# Mutating a minibinder against a Parolsenella DUF192 protein

The target was a DUF192 domain-containing protein from Parolsenella, possibly a single domain of it.

Target sequence: MRRVGGGGCERWARIEFDADAGLGRWGMRALVVTGFWGRLRGLLGTSRDDERAVPLLLVGCPSVHTLGMRYQLDVVLVDEGGLVLGSWRELPAGRVVRCAGARHALERPSCGEPWPVVGDRVELRNMWHVMGARDGQDE

Starting binder: QTFDDLYDKLIENLVELYKKMKRKKKKGDKKKITKEFTKKVRKKFDKFFKEAREKSGVDIPPDDEFIDDFAEDLSEALFKN

Predicted structure:
């Protein structure tokens, strides 16, 4: 069903982190997912060339599965402050990952761009500002 | 906490079901196995919804179309590998 949270149909967040050793700041946009069904589906049912095969920020989701995926995923699990607790690249289908203390998950179709590692701090910007939604409204 | 634990249990059960059906696919009719898989996936969701309501107070509206689509996507992955 539709997400209820404010003015828009889709919410996007900016995800930023340091690309280590002074290489500069790296960033991406991720579609914000807050609903139970959306978090369960993730990117399941898409091909790599599908327009829906975009990075997802799974809010309130302390674990990620790749069950049934047609391609590999890069995944990070972060705590409430954006500290990376777990980081995987090219996670194959049929896996489940989780970390104690994880509060959110970021997943993307695997690619060669930079990806955070454990111990990095990821900034989650514009997550609640772009669409006017506030945390807790969907529950 | 309790809801997150139940969710993780659902996922673990689906993973184990998937692995079991993957072993079966070598012997069976694809249509029959897909039908069996979908039925079992729905059973896992039914148990999860009941437990989520009873143990965590979370009442998730049923979405039969989602469950069927989800099971179909998993079944397609099953027979591709």
């Amino acid at each position: 069903m539709r997400r209820v949270g404010g003015g828009g149909c889709e919410r996007w967040a900016r995800i930023e982190f340091d690309a280590d050793a002074g290489l500069g700041r790296w960033g991406m946009r991720a579609l914000v997912v807050t609903g139970f069904w959306g978090r369960l589906r993730g990117l399941l049912g898409t091909s790599r060339d599908d327009e829906r095969a975009v990075p997802l920020l799974l809010v309130g989701c302390p674990s990620v599965h790749t069950l049934g995926m047609r391609y590999q995923l890069d995944v990070v699990l972060v705590d409430e402050g954006g500290l990376v607790l777990g980081s995987w690249r090219e996670l194959p289908a049929g896996r489940v990952v989780r970390c104690a203390g994880a509060r959110h998950a970021l997943e993307r179709p695997s690619c060669g761009e930079p990806w955070p590692v454990v111990g990095d701090r990821v900034e989650l910007r514009n997550m609640w500002h772009v669409m006017g939604a506030r945390d807790g409204q969907d529950e | 906490q309790t809801f997150d634990d139940l969710y993780d249990k659902l996922i673990e059960n689906l993973v184990e079901l998937y692995k079991k059906m993957k072993r079966k696919k070598k012997k069976g009719d694809k249509k029959k196995i897909t039908k069996e898989f979908t039925k079992k996936v729905r059973k896992k969701f039914d148990k999860f919804f009941k437990e989520a309501r009873e143990k965590s107070g979370v009442d998730i509206p049923p979405d039969d179309e989602f469950i069927d689509d989800f099971a179909e996507d998993l079944s397609e992955a099953l027979f591709k590998n």

All structures and effects on binding were predicted by computer rather than measured.

## F to A at position 3, I to R at 11, F to A at 70, E to Q at 76

The read on these four mutations was a probable large loss in predicted affinity. In the starting binder, F3 and I11 in helix 1 had rested against target F36 and target H65 and V96, respectively. In helix 3, F70 had covered target L40 and L44, and E76 had formed a salt bridge with target R70.

The variant could not be placed reliably on the target. Removing two rings and putting a charge at a hydrophobic contact may have been responsible. The starting design remained the current lead.

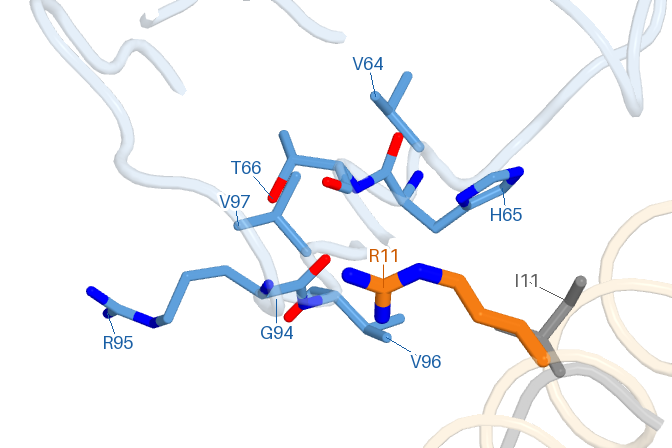
I to R at position 11, overlaid on the earlier pose near target H65 and V96, with the old side chain gray, the new one orange and target residues blue. Here and below, any dashes link polar atoms that lie close in one sampled model; the text follows the consensus of the predictions, so the two can differ.

## F to Y at position 70

There was reason to expect that F to Y at position 70 made binding stronger. The helix 3 ring kept its contacts with target L40 and L44 and also reached target H65. Tyrosine adds a hydroxyl to the same aromatic body, which probably suited a spot where leucines adjoined a polar histidine. This variant became the current lead.

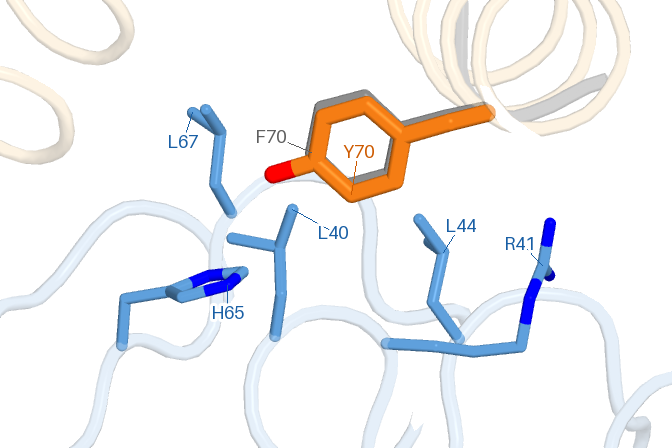
F to Y at position 70, with target L40, L44 and H65.

## L to R at position 14, F to W at 45, E to I at 65, D to F at 69

With these mutations installed, the design was predicted to be a far inferior binder. Binder R14 hydrogen-bonded to the backbone of target L67, a residue the leucine had only grazed, and binder W45 retained target W37 and L40. Binder I65 lost target M1, while binder F69 exchanged faint contacts with target M1 and R41 for packing against G45.

Helix 1 gained contacts with target F36 and L40, but its D8 lost a hydrogen bond to target S63 and its E12 a salt bridge to target R98. The added packing apparently did not compensate, and the variant was dropped.

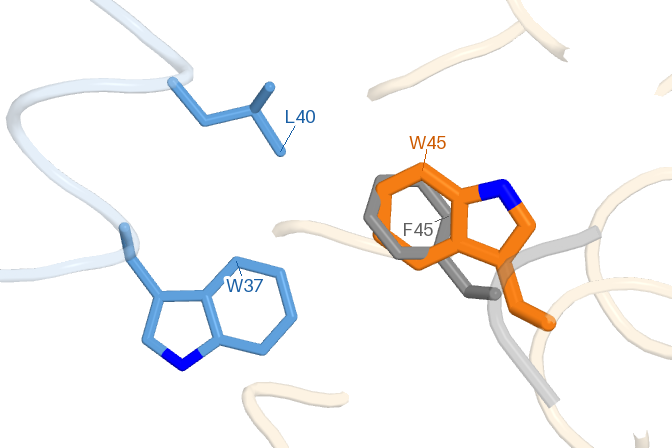
F to W at position 45, with target W37 and L40.

## F to W at position 49, D to W at 63, E to Y at 65, L to H at 74

This variant registered as a large predicted regression from the current lead and was discarded. Binder F49 in helix 2 and D63 in the following loop had both touched target W37. In helix 3, E65 had met target M1, and L74 had lain against target L44 and L67. No dependable bound arrangement emerged, perhaps because the tryptophans crowded the site or histidine was too polar for the target's leucines.

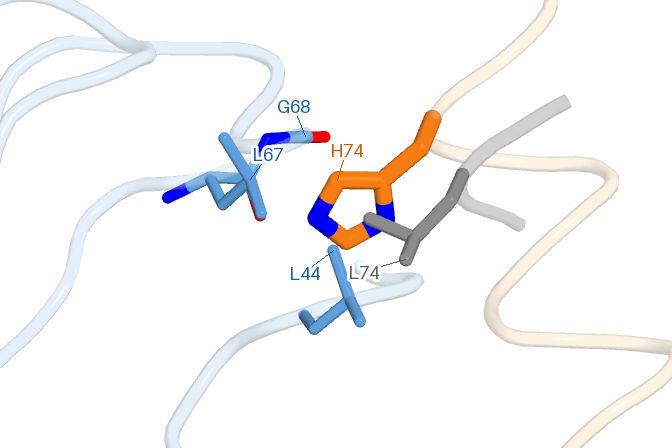
L to H at position 74, with target L44, L67 and G68.

## E to K at position 76

For E to K at position 76, the prediction was probably no real difference. In the current lead, this helix 3 glutamate only brushed target R70, and the lysine found no lasting partner. So marginal a contact probably left little to lose by reversing the charge. E76 stayed.

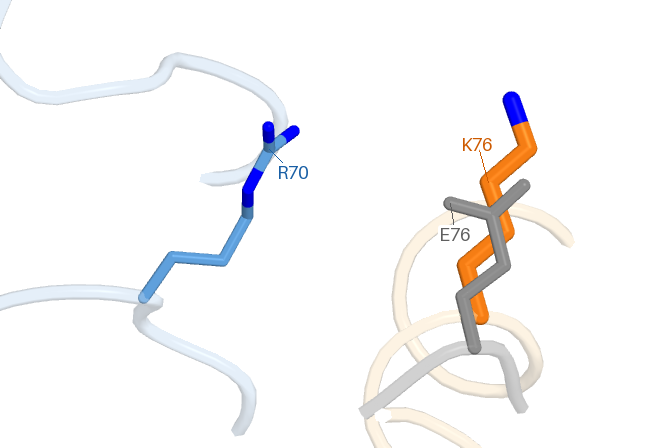
E to K at position 76, with target R70.

## E to W at position 12, F to W at 49, E to Q at 65, D to E at 73

These mutations were expected to make binding much weaker. Binder W12 gave up the salt bridge to target R98, and binder Q65 lost target M1, although binder W49 still met target W37. Binder D73 had paired with target R3 and R41, whereas the longer glutamate paired with target R70. Binder I60 also left target W37. The altered charge pairing may have contributed, but no mutation was isolated, and none was kept.

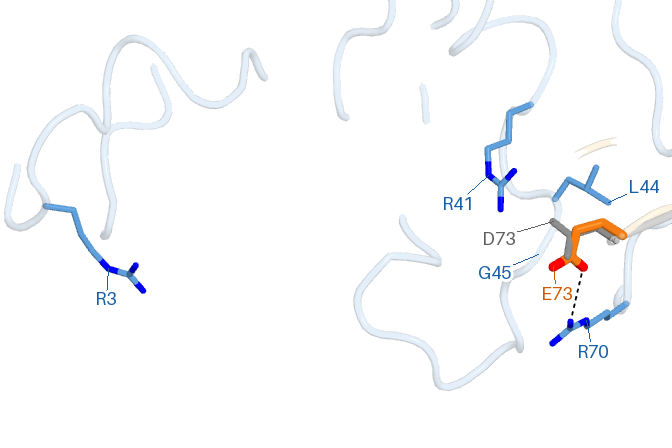
D to E at position 73, with target R3, R41, L44 and R70.

## I to L at position 11, D to E at 69

With this pair installed, the design was predicted to be a superior binder. Binder L11 preserved the contacts with target H65 and V96 and added target S63. In helix 3, D69 had scarcely reached target M1 and R41, but glutamate formed a salt bridge with that arginine. Leucine's different branching, glutamate's extra length or both could have helped. Both mutations entered the current lead.

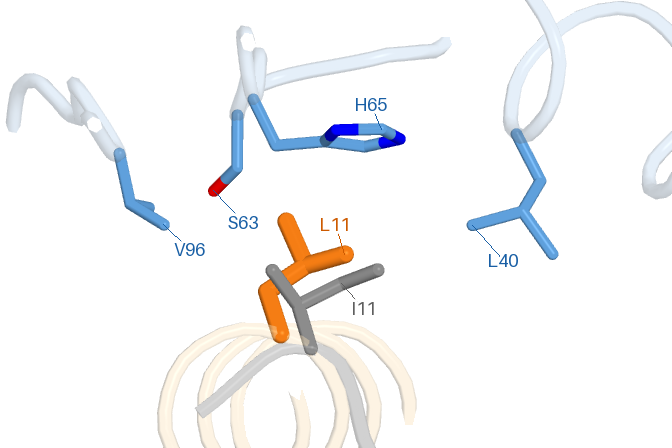
I to L at position 11, with target S63, H65 and V96.

## K to R at position 30

K to R at position 30 registered no predicted change from the current lead. Neither side chain made steady contact with the target from this part of helix 2, and the charge was conserved, which probably explained the result. K30 was retained.

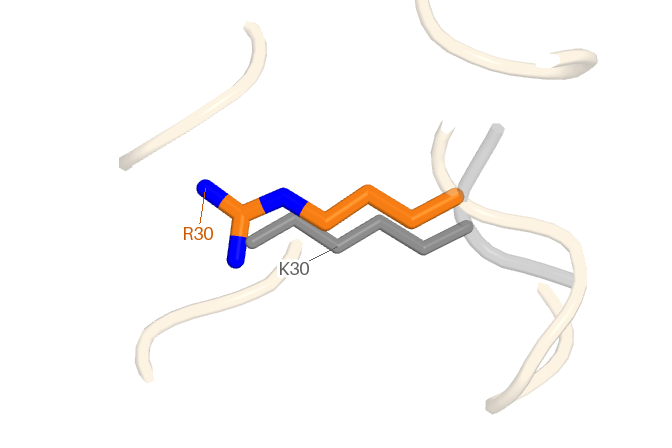
K to R at position 30, with no target residue near enough to draw.

## F to Y at position 45, D to S at 63

The read on this pair was a probable loss in predicted affinity. Both binder positions still touched target W37, but binder Y45 lost target L40, as did the unchanged binder F66. A hydroxyl at position 45 may have fitted poorly in these hydrophobic surroundings, though the loop mutation could also have mattered. Neither was carried forward.

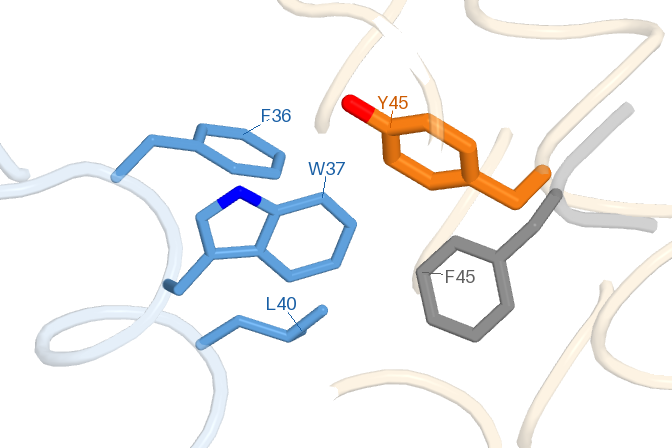
F to Y at position 45, with target F36, W37 and L40.

## Y to I at position 7, V to I at 15, F to L at 49, L to G at 74

There was reason to expect much weaker binding from this set. Binder I7 held target F36 but lost target L40 and S63. Binder I15 added target G94 and V96 to its contact with L67, and binder L49 stayed on target W37. Glycine at binder position 74 abandoned target L44 and L67 and only skimmed G68. Glycine also tends to destabilize helices, making it a plausible contributor. The current lead stood.

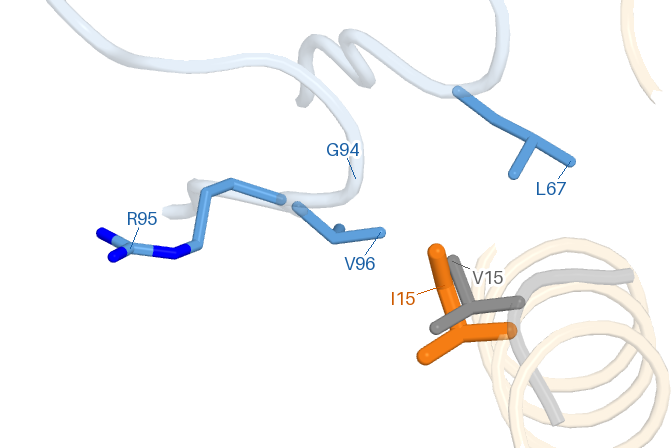
V to I at position 15, with target L67, G94 and V96.

## D to E at position 8, L to I at 14, F to W at 66, E to R at 69

Carrying these mutations, the design was modelled as an inferior binder. Binder E8 kept the salt bridge to target R98 but lost the hydrogen bond to target S63. Binder R69 could no longer pair with the like-charged target R41. Binder I14 still only grazed target L67, and binder W66 preserved contacts with target W37, L40 and R41. The visible losses were polar, but the bulkier ring could also have been costly. The variant was set aside.

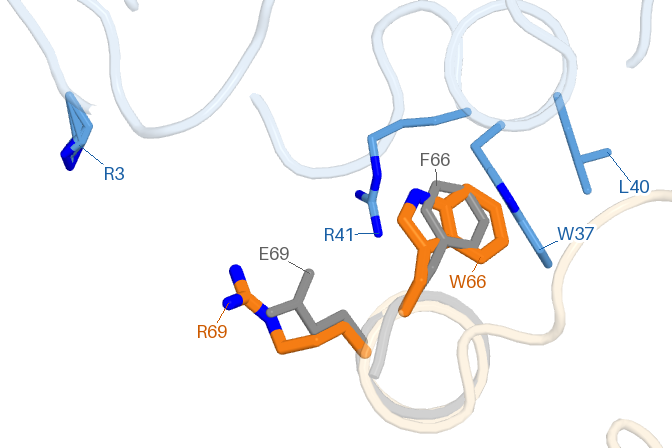
F to W at position 66 and E to R at position 69, with target R3, W37, L40 and R41.

## Y to F at position 7, I to L at 67

This pair went down as a predicted regression from the current lead. Without its hydroxyl, binder F7 kept target F36 and L40 but lost target S63. Leucine at binder position 67 hardly reached target W37, against which isoleucine had packed, and binder F66 slipped off target L40. Even these conservative mutations seemed to loosen the fit, and neither was kept.

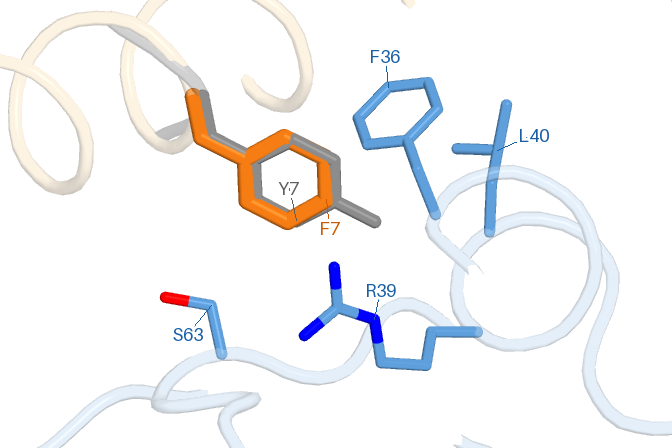
Y to F at position 7, with target F36, L40 and S63.

## E to G at position 12

The computed verdict on E to G at position 12 was probably no real difference. Although this helix 1 glutamate had once paired with target R98, in the current lead it merely brushed target V96. Glycine made no stable contact, so apparently little was sacrificed. E12 remained.

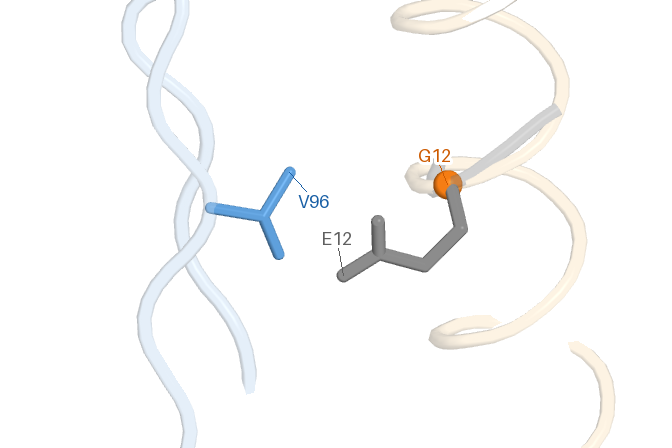
E to G at position 12, with target V96.

## E to A at position 12, F to L at 49, D to G at 63, Y to H at 70

These mutations were expected to weaken binding greatly. Binder E12 had been peripheral, but binder F49 and D63 had touched target W37. Binder Y70 had covered target L40, L44 and H65, by now also hydrogen-bonding to the histidine. The variant yielded no trustworthy complex and was dropped. A smaller, more polar ring at position 70, combined with thinner packing around target W37, was one possible cause.

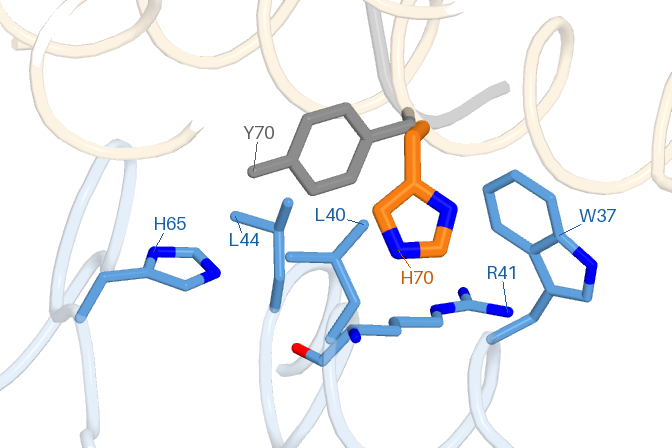
Y to H at position 70, with target L40, L44 and H65.

## D to R at position 8, E to I at 69

With both mutations in place, the design was predicted to be an equivalent binder. Binder R8 lost the hydrogen bond to target S63 and replaced the salt bridge to target R98 with a close like charge, while still packing there. Binder I69 lost the salt bridge to target R41. The contacts did not explain this tolerance, which cautioned against treating those polar links as essential. The current lead was unchanged.

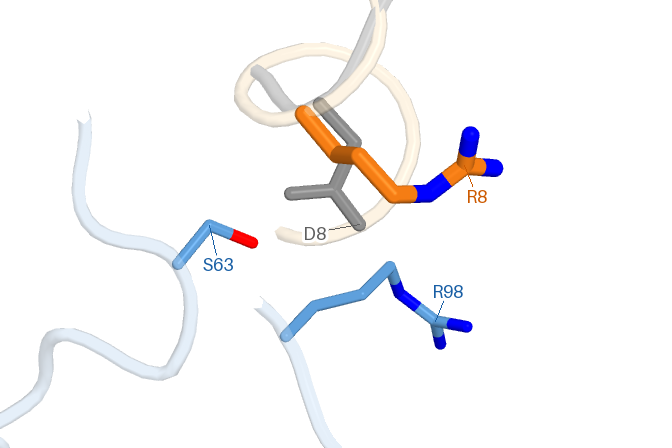
D to R at position 8, with target S63 and R98.

## F to Y at position 3, D to Q at 8, F to I at 45, F to D at 66

This variant registered as a predicted improvement on the current lead. Binder Y3 only grazed target F36 and R39, where phenylalanine had packed against F36. Binder Q8 kept the hydrogen bond to target S63 and lay against target R98 without a salt bridge. Binder I45 and D66 both retained target W37 but lost target L40, and D66 also lost target R41.

Elsewhere, binder F49 gained target F36, binder Y70 gained target R41 and binder D73 gained target G45, while the binder's loop residues I60 and D63 left target W37. The interface may have settled differently, but the contacts did not clearly explain the gain. All four mutations were carried forward.

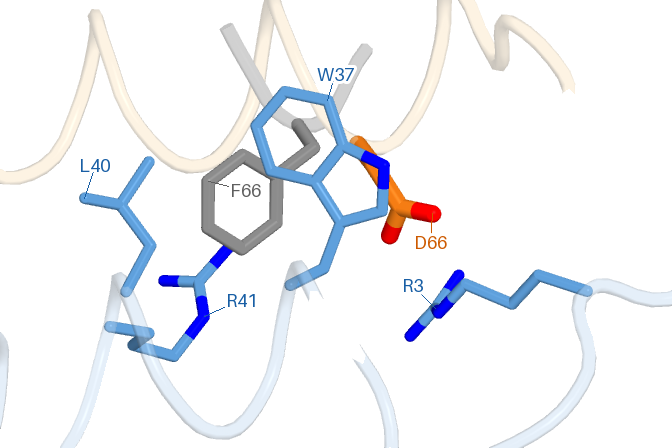
F to D at position 66, with target R3, W37, L40 and R41.

## The final design

That last variant was the best overall and was predicted to bind far better than the starting design. Its accumulated mutations gave the binder Y3, Q8, L11, I45, D66, E69 and Y70.

Final binder: QTYDDLYQKLLENLVELYKKMKRKKKKGDKKKITKEFTKKVRKKIDKFFKEAREKSGVDIPPDDEDIDEYAEDLSEALFKN

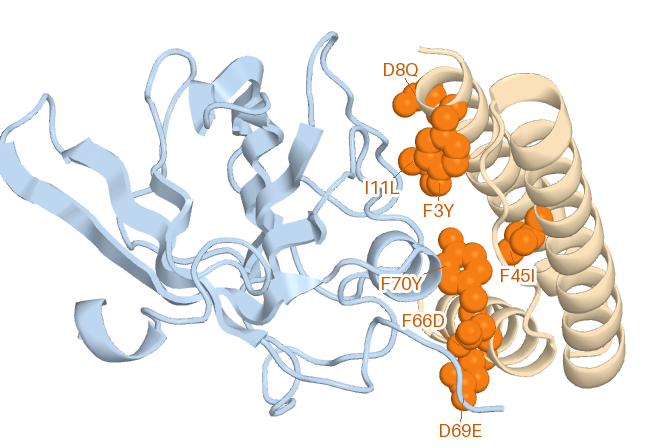
The final complex, with the target pale blue, the binder pale orange and side chains that differ from the start as orange spheres.

## What this target wants from a binder

The predictions favored hydrophobic cover for the target's helical F36, W37 and L40 and its loop residues L44 and L67. Binder Y7, I45, F48, F49, I60 and I67 surrounded the first group, while binder V15, Y18 and L74 served the second. Tyrosine at binder position 70 spanned both patches and hydrogen-bonded to target H65, and it was the only gain traced to a single mutation. Leucine at binder position 11, against target S63, H65 and V96, was favored together with E69.

Acidic binder residues complemented the target's arginines in the final model: D4 met target R103, D5 met target R98, and E69 and D73 met target R41. Not every charge appeared necessary, since positions 8, 12, 69 and 76 each lost theirs in some variant without a predicted penalty. Positions 45 and 66 did not need aromatic rings, at least in the final combination.

The predictions disfavored variants that put arginine at binder position 11, alanine or histidine at 70, glycine or histidine at 74, or larger rings at 45, as well as those that replaced Y7 or F49. These mutations always came with others, so they marked risks to avoid rather than individually established causes.